The target was a DUF4440 domain-containing protein from Pseudomonadota.

Target sequence: MNARFVNSWTTGWRRVDLATVLDLIADDAIFMVAGRPPFDKAAFAAASRDANAGGGPAPTIDGRYRIDELRVLGDWAYMRNFLEIEATPPGGETIRRSGHTLTIFRKADGRWRLVRDANLVTLAH

Starting nanobody (VHH), numbered sequentially: QVQLVETGGGLVQPGGSLRLSCAASGFNFEWYLAGWARQVPGKGLEWVSYIDYDGTTKYQDSVKGRFTISRDNAKSTVYLQMNSLKPEDTAVYYCATLGEDGFGPYYSMSWGQGTQVTVSS

Co-folded model of the target and the binder:
């Protein structure tokens, strides 16, 4: 796995092209988000489609990643990040969330895909 | 279909109290930060208070000590107890939820239709 793949993967979500993001996720992927049960790729895809479905004004979302560790072990890799998220409701003050993430990738058929993601992002402070 | 429905608004004299409720349906409310924003006449929308999935709370400085946010996850409901109300608290109060839906910056945000609070001077 090379640095361009990792950088493309970590910046791809900002482009709103869900089909491209889903192609970077393995069919057996599991997501873990603080405060909720683990969920699969289908649930991630459904939630991502619904992200803009609310009845009111949408917030501005800005995110920053710091890659703290990346290790490639044959056809497996893991990446440890610190993620900072700022959500700004229209006319409102920014809500800040931050925390560490751990992502595991697997190479299959010449392609790297996310297989496990742990997201420890919570309300800052 | 995701719904947030506010109730409990009304007309109250200065120094009075109201309790707002927001009932959620169509999603797993317990996973999300929930809170209240208000639209003050002639001003923009501002956050009032929020409560995260783990019970952690935050309040705008102007309401600290007067307002208390709480949640009942079994009823998918967030509450705002408003005491010592002032004319400056007059606004439309909106319920909102916010949270991550997976890896990275994937977020859901939902809003209610609002409930009017009027504090007469």
């Amino acid at each position: 796995m090379n640095a361009r793949f990792v950088n493309s993967w970590t910046t791809g979500w900002r482009r709103v092209d869900l089909a491209t993001v889903l192609d970077l996720i393995a069919d057996d992927a599991i997501f873990m988000v603080a405060g909720r049960p683990p969920f699969d790729k289908a649930a991630f895809a459904a939630a991502s489609r619904d992200a803009n479905a609310g009845g009111g004004p949408a917030p501005t979302i800005d995110g920053r990643y710091r890659i703290d560790e990346l290790r490639v072990l044959g056809d497996w890799a893991y990446m440890r990040n610190f993620l900072e998220i700022e959500a700004t409701p229209p006319g409102g003050e920014t809500i800040r969330r931050s925390g560490h993430t751990l992502t595991i990738f697997r190479k299959a058929d010449g392609r790297w895909r996310l297989v496990r993601d742990a997201n420890l992002v919570t309300l800052a402070h | 279909q995701v719904q947030l429905v506010e109730t409990g608004g009304g007309l109250v004299q200065p120094g009075g109290s109201l309790r707002l409720s927001c009932a959620a349906s169509g999603f797993n409310f317990e996973w999300y930060l929930a809170g209240w924003a208000r639209q003050v006449p002639g001003k923009g929308l501002e956050w009032v208070s929020y409560i995260d999935y783990d019970g952690t709370t935050k309040y705008q400085d102007s309401v600290k000590g007067r307002f208390t946010i709480s949640r009942d996850n079994a009823k998918s409901t967030v509450y705002l107890q408003m005491n010592s109300l002032k004319p400056e608290d007059t606004a439309v109060y909106y319920c909102a939820t916010l949270g991550e839906d997976g890896f990275g910056p994937y977020y859901s945000m939902s809003w209610g239709q609002g409930t009017q609070v009027t504090v007469s001077s």

All structures and binding outcomes here were predicted by computer, not measured.

## Candidate 1: positions 32 and 108

The binder edits Y32->L/S108->K were predicted to diminish binding relative to the starting design, which remained the reference, meaning the best design so far. Y32 in CDR1 had only grazed target R36, and S108 in CDR3 target A51. The variant could not be placed reliably on the target, and neither edit could be singled out as the cause.

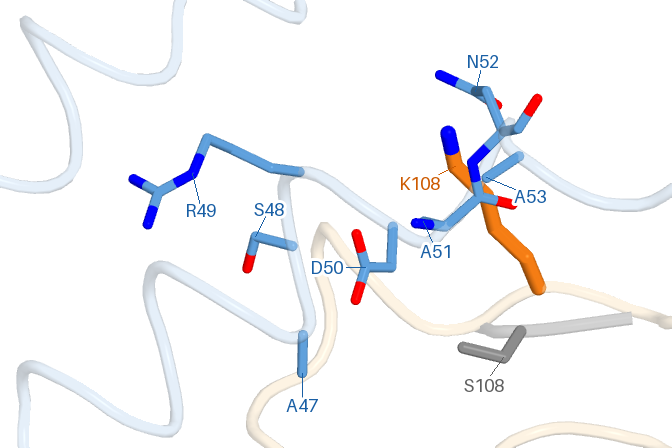
S108->K is overlaid on the reference pose beside target A47 to A53, with the old side chain gray, the new one orange and target residues blue. Only one of the repeated predictions is pictured each time, with dashes for its possible hydrogen bonds; a bond that most other predictions lack is treated as absent in the text.

## Candidate 2: position 53

Y53->D left predicted binding about the same and was not kept. The CDR2 tyrosine had rested against target A34 and G35, whereas aspartate found no lasting partner. Either the ring contributed little, or new contacts elsewhere, such as binder L45 with target P57, made up for it.

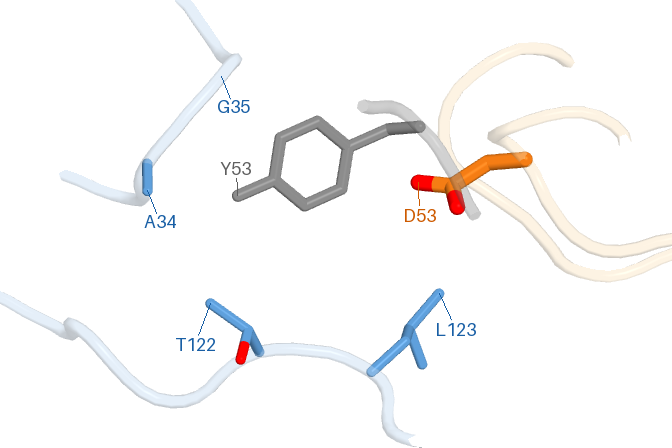
Y53->D is shown with target A34, G35, T122 and L123.

## Candidate 3: position 109

The predicted effect of M109->D was negative, so the reference stood. In CDR3, methionine had lain against target P59; with aspartate, no dependable binding geometry emerged. A short, charged side chain was probably a poor match for the nonpolar proline ring.

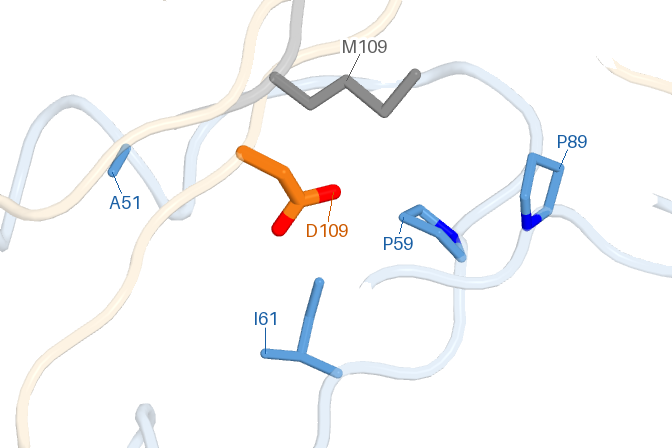
M109->D is shown with target A51, P59, I61 and P89.

## Candidate 4: position 103

F103->Y made little difference to predicted binding and was set aside. This CDR3 phenylalanine had sat among target W9, W13, F31, Y65 and D117, a largely aromatic pocket. Tyrosine retained only W9 and W13. The added hydroxyl seemed tolerated, although the contacts did not explain why reduced packing cost so little.

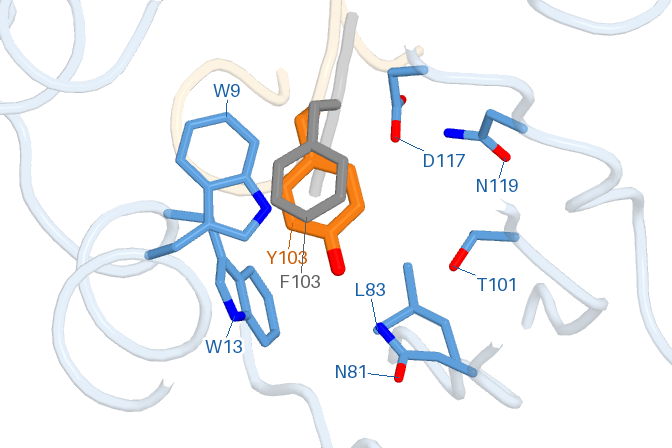
F103->Y appears among target residues including W9, W13 and D117.

## Candidate 5: positions 31 and 58

W31->Y/K58->R was predicted to destabilize the complex and was dropped. W31 in CDR1 had covered target R36 and P37, while K58 in CDR2 only brushed target L123 and A124. The variant's placement was uncertain. Tryptophan offers arginine and proline a broader face than tyrosine does, which may have mattered, but that edit was not tested alone.

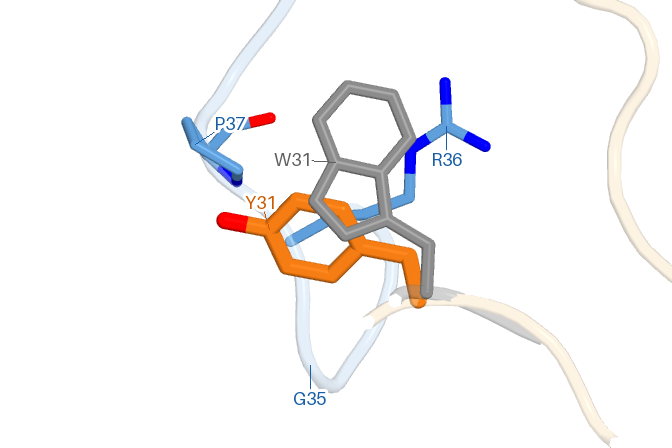
W31->Y is overlaid on the reference pose beside target G35, R36 and P37.

## Candidate 6: positions 105 and 106

P105->M/Y106->F was predicted to boost binding, and this candidate became the reference. Both edits lay in CDR3. Methionine kept proline's contact with target W13. Phenylalanine stayed against target V21 and S48 but exchanged W13 and F44 for L18 and N52. Elsewhere, binder L98 gained target A87, and binder W111 lost its packing against target G56 and P57.

Replacing proline may have freed the backbone, and removing a hydroxyl may have suited the target's nonpolar L18 and V21. The credit belonged to the pair.

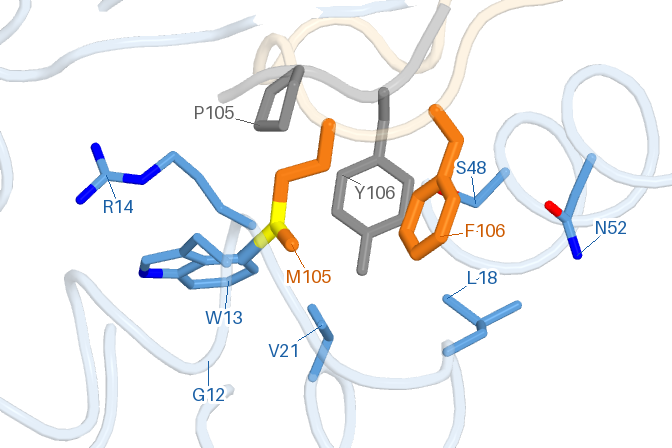
P105->M/Y106->F is shown with target residues including W13, L18, V21, S48 and N52.

## Candidate 7: positions 108 and 109

S108->P/M109->L had a negative predicted effect and was not carried forward. In the new reference, binder S108 hydrogen-bonded to the backbone of target A51, and binder M109 still met target P59. The variant had no well-defined docking position. Proline cannot donate a hydrogen bond and leucine has less reach than methionine, so either edit could have disturbed CDR3.

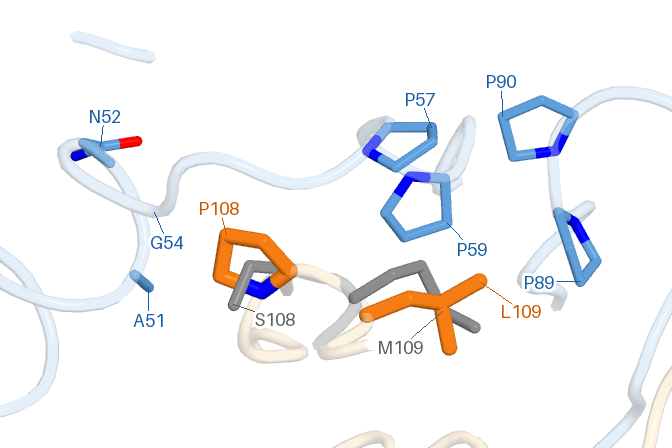
S108->P/M109->L appears near target A51, N52, P59 and P89.

## Candidate 8: position 53

With Y53->S, predicted binding was essentially unchanged, and the reference kept its tyrosine. Serine gave up the ring's contacts with target A34, G35 and T122. Meanwhile, binder W47 formed a backbone hydrogen bond with target G91, and binder K58 a salt bridge with target E93. Gains and losses may have cancelled.

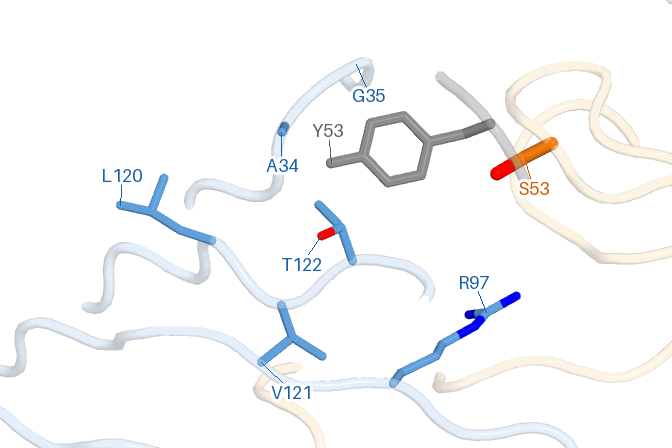
Y53->S is shown with target residues including A34, G35 and T122.

## Candidate 9: positions 31 and 58

W31->Y/K58->E was predicted to diminish binding greatly and was rejected. Binder W31 had again lain over target R36 and P37, with binder K58 skimming target L123 to H125. No reliable arrangement was found for the variant. The drop exceeded that of candidate 5, which shared W31->Y, so charge reversal may have added a penalty, though the two references differed.

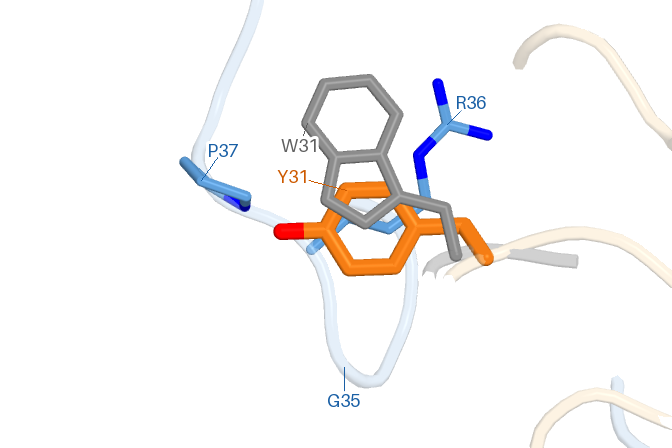
W31->Y is shown beside target G35, R36 and P37.

## Candidate 10: positions 101 and 103

D101->M/F103->L was predicted to stabilize the complex, and both CDR3 edits entered the reference. Binder D101, which began with a salt bridge to target R36, by now only rested against target F44 and S48. Methionine met target A47 instead. Leucine kept phenylalanine's contacts with target W9, F31, F44 and D117, lost L114, and hydrogen-bonded through its own backbone to target W13. Binder M105 also reached target R14, I61 and D62.

Removing an unpaired charge and shrinking the pocket residue plausibly let the loop settle more closely, though their separate effects were unknown.

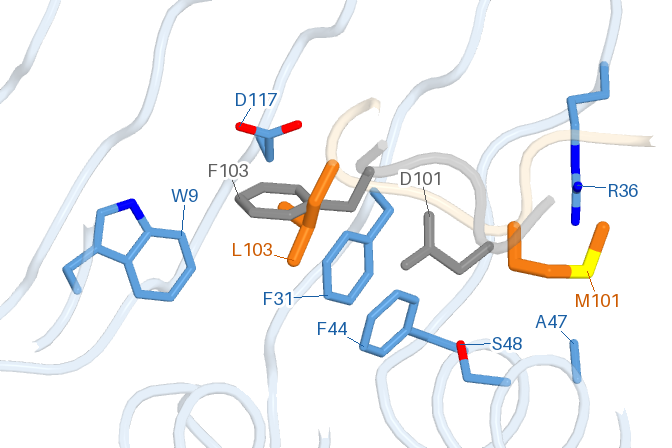
D101->M/F103->L appears with target W9, F31, F44, A47 and D117.

## Candidate 11: positions 102 and 108

For G102->T/S108->R the predicted effect was negative, leaving the reference in place. Glycine had made only faint contacts, while threonine pressed against target F31 and F44 and hydrogen-bonded to target D117. Arginine, like serine, touched target A51. However, hydrogen bonds from binder E100 to target N119 and from binder L103 to target W13 disappeared. Added bulk may have displaced CDR3, creating contacts at the expense of more useful ones.

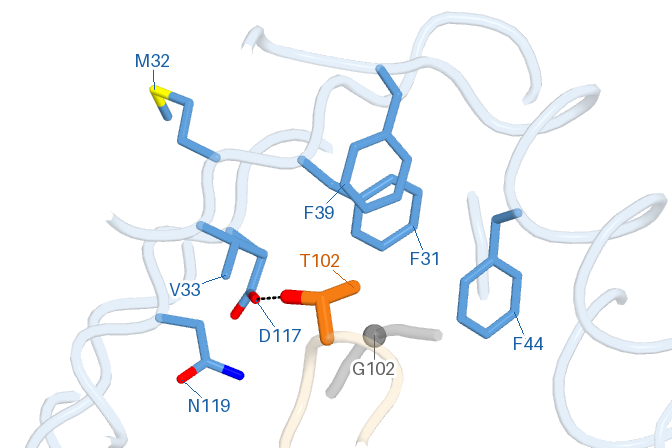
G102->T is shown among target residues including F31, F44, D117 and N119.

## Candidate 12: positions 103 and 105

L103->F/M105->P, which restored the starting residues at both sites, was predicted to diminish binding and was not kept. Phenylalanine additionally reached target V21, I25 and L114, and its backbone bonded to target D117 instead of W13. Methionine had spread across target W13, R14, V16, I61, D62, G63 and I85, whereas proline made only glancing contacts. Fuller packing in the pocket apparently could not offset the losses.

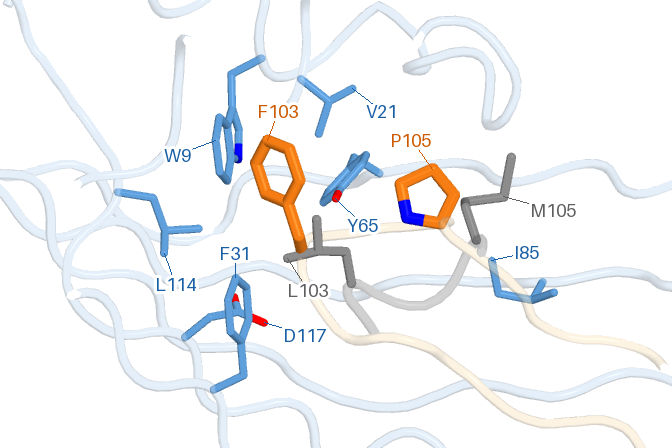
L103->F/M105->P appears with target W9, V21, F31, I85, L114 and D117.

## Candidate 13: position 98

L98->I was predicted to destabilize the complex, so leucine stayed. This CDR3 residue had leaned on target P59, but isoleucine merely grazed target I95. Binder L103 also lost its hydrogen bond to target W13, and binder M105 lost target R14 and I61. Isoleucine branches closer to the backbone, and that difference in shape seemed to be felt along the loop.

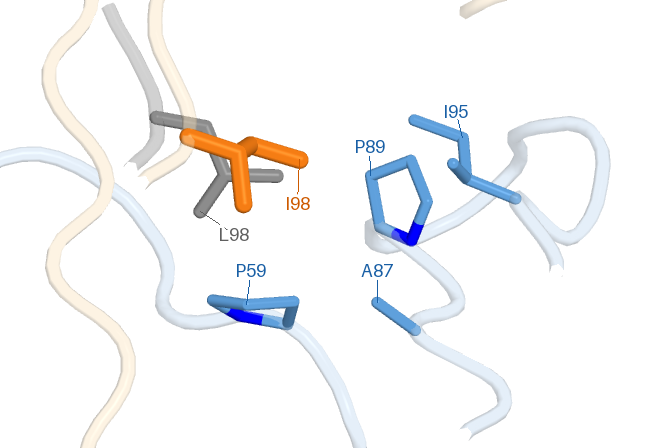
L98->I is shown with target P59, A87, P89 and I95.

## Candidate 14: positions 103 and 107

The predicted effect of L103->R/Y107->W was negative, and neither edit was retained. Arginine made hydrogen bonds with target W9, Y65 and T103 but gave up leucine's contacts with target F31, F44 and W13. Further along CDR3, tryptophan kept tyrosine's packing against target I61, I85 and R97 and added A87, but lost the hydrogen bond to R97. Burying a charge among aromatic rings was a plausible cost, as was losing the hydroxyl.

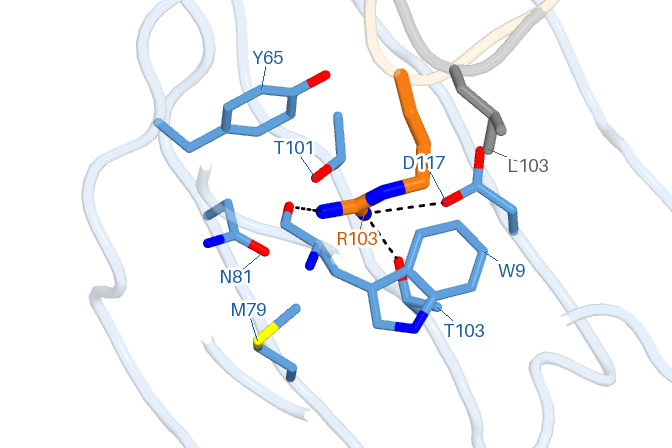
L103->R is shown with target residues including W9, Y65, T103 and D117.

## Candidate 15: positions 58 and 103

K58->E/L103->R was predicted to diminish binding, and the reference held. Lysine had lacked a steady partner, and glutamate only brushed target L123 and H125. Arginine now formed a salt bridge with target D117 and hydrogen bonds with target W9, Y65, T101 and T103. As in candidate 14, it left target F31 and F44, while binder M105 lost target R14 and I61. The repetition suggested that polar bonds did not repay the lost packing, although arginine was never tried alone.

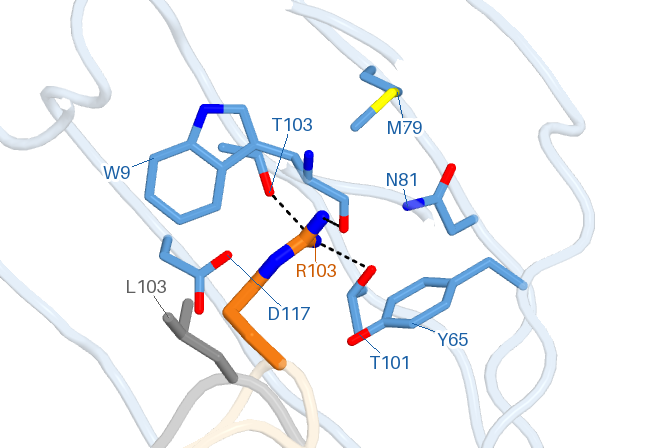
L103->R appears beside target W9, Y65, T101, T103 and D117.

## Candidate 16: position 52

D52->W was predicted to boost binding and joined the reference. This CDR2 aspartate no longer had its initial salt bridge to target R97 and touched only target L123. Tryptophan spanned both I95 and L123 of the target, probably covering these aliphatic side chains better than a carboxylate could. Elsewhere, binder Y107 gained target A87, and binder T56 lost target L123.

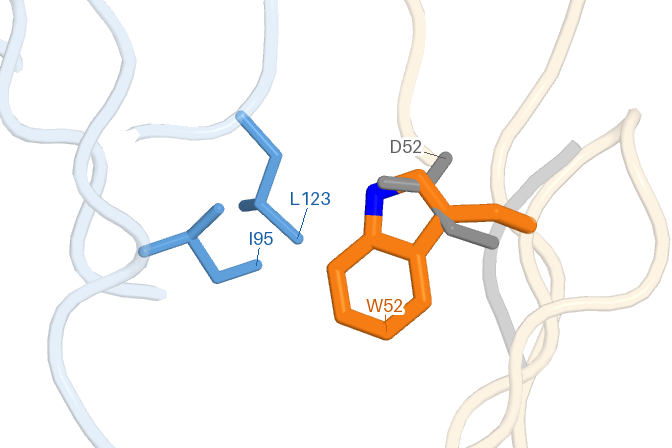
D52->W is shown with target I95 and L123.

## Candidate 17: position 53

Y53->S had a positive predicted effect and was adopted. Tyrosine by now made only marginal contact with target A34, and serine had no consistent partner, so the contacts did not explain the gain. The same edit had been neutral in candidate 8. A small residue perhaps fitted better beside the binder's new W52, although CDR3 had also changed in between.

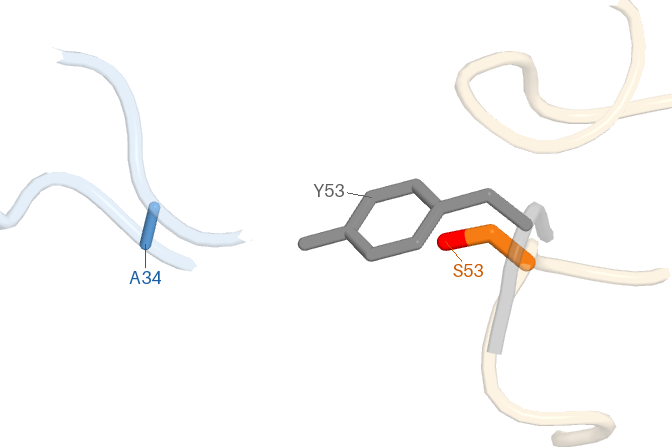
Y53->S is shown beside target A34.

## The resulting design

Candidate 17 was the best overall. It carried D52->W/Y53->S/D101->M/F103->L/P105->M/Y106->F and was predicted to bind far better than the start, with a confidently modelled interface.

Final sequence: QVQLVETGGGLVQPGGSLRLSCAASGFNFEWYLAGWARQVPGKGLEWVSYIWSDGTTKYQDSVKGRFTISRDNAKSTVYLQMNSLKPEDTAVYYCATLGEMGLGMFYSMSWGQGTQVTVSS

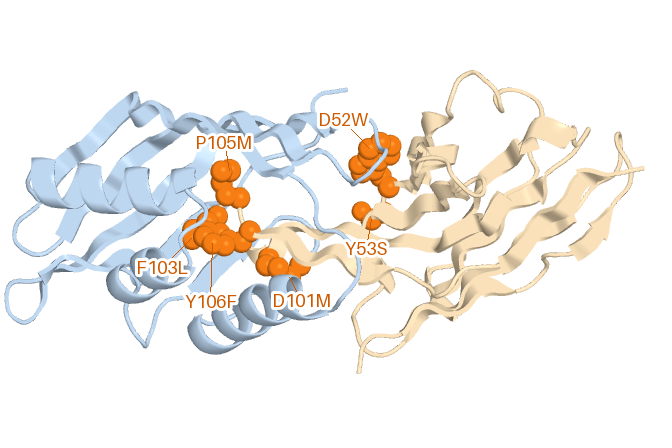
The whole final complex is shown with the target pale blue, the binder pale orange and side chains that differ from the start as orange spheres.

## What the predictions favored

The predictions favored a largely hydrophobic CDR3 at the heart of the interface. It placed leucine at 103 in the pocket of target W9, F31 and F44, flexible methionine at 105 across target W13 and I61, phenylalanine at 106 against target L18 and V21, and uncharged methionine at 101 beside target A47. These preferences came from paired edits. Binder L98 and M109 supplied nonpolar cover for target P59, while binder E100 and Y107 made polar links to target R97.

Outside CDR3, the favored binder had broad aromatic faces, with W31 on target R36 and P37 and W52 on target I95 and L123, and a small serine at 53. Its framework took part too, with L45, W47 and W111 meeting the target loops around P57 and P90 to E93, and its K58 paired with target E93.

The predictions argued most directly against aspartate at binder position 109 and isoleucine at 98. They also disfavored combinations that put tyrosine at 31, glutamate at 58, threonine at 102, arginine at 103 or proline at 105, or that replaced the small serine at 108. Above all, they favored preserving the close nonpolar fit of CDR3 over adding polar bonds that disturbed it.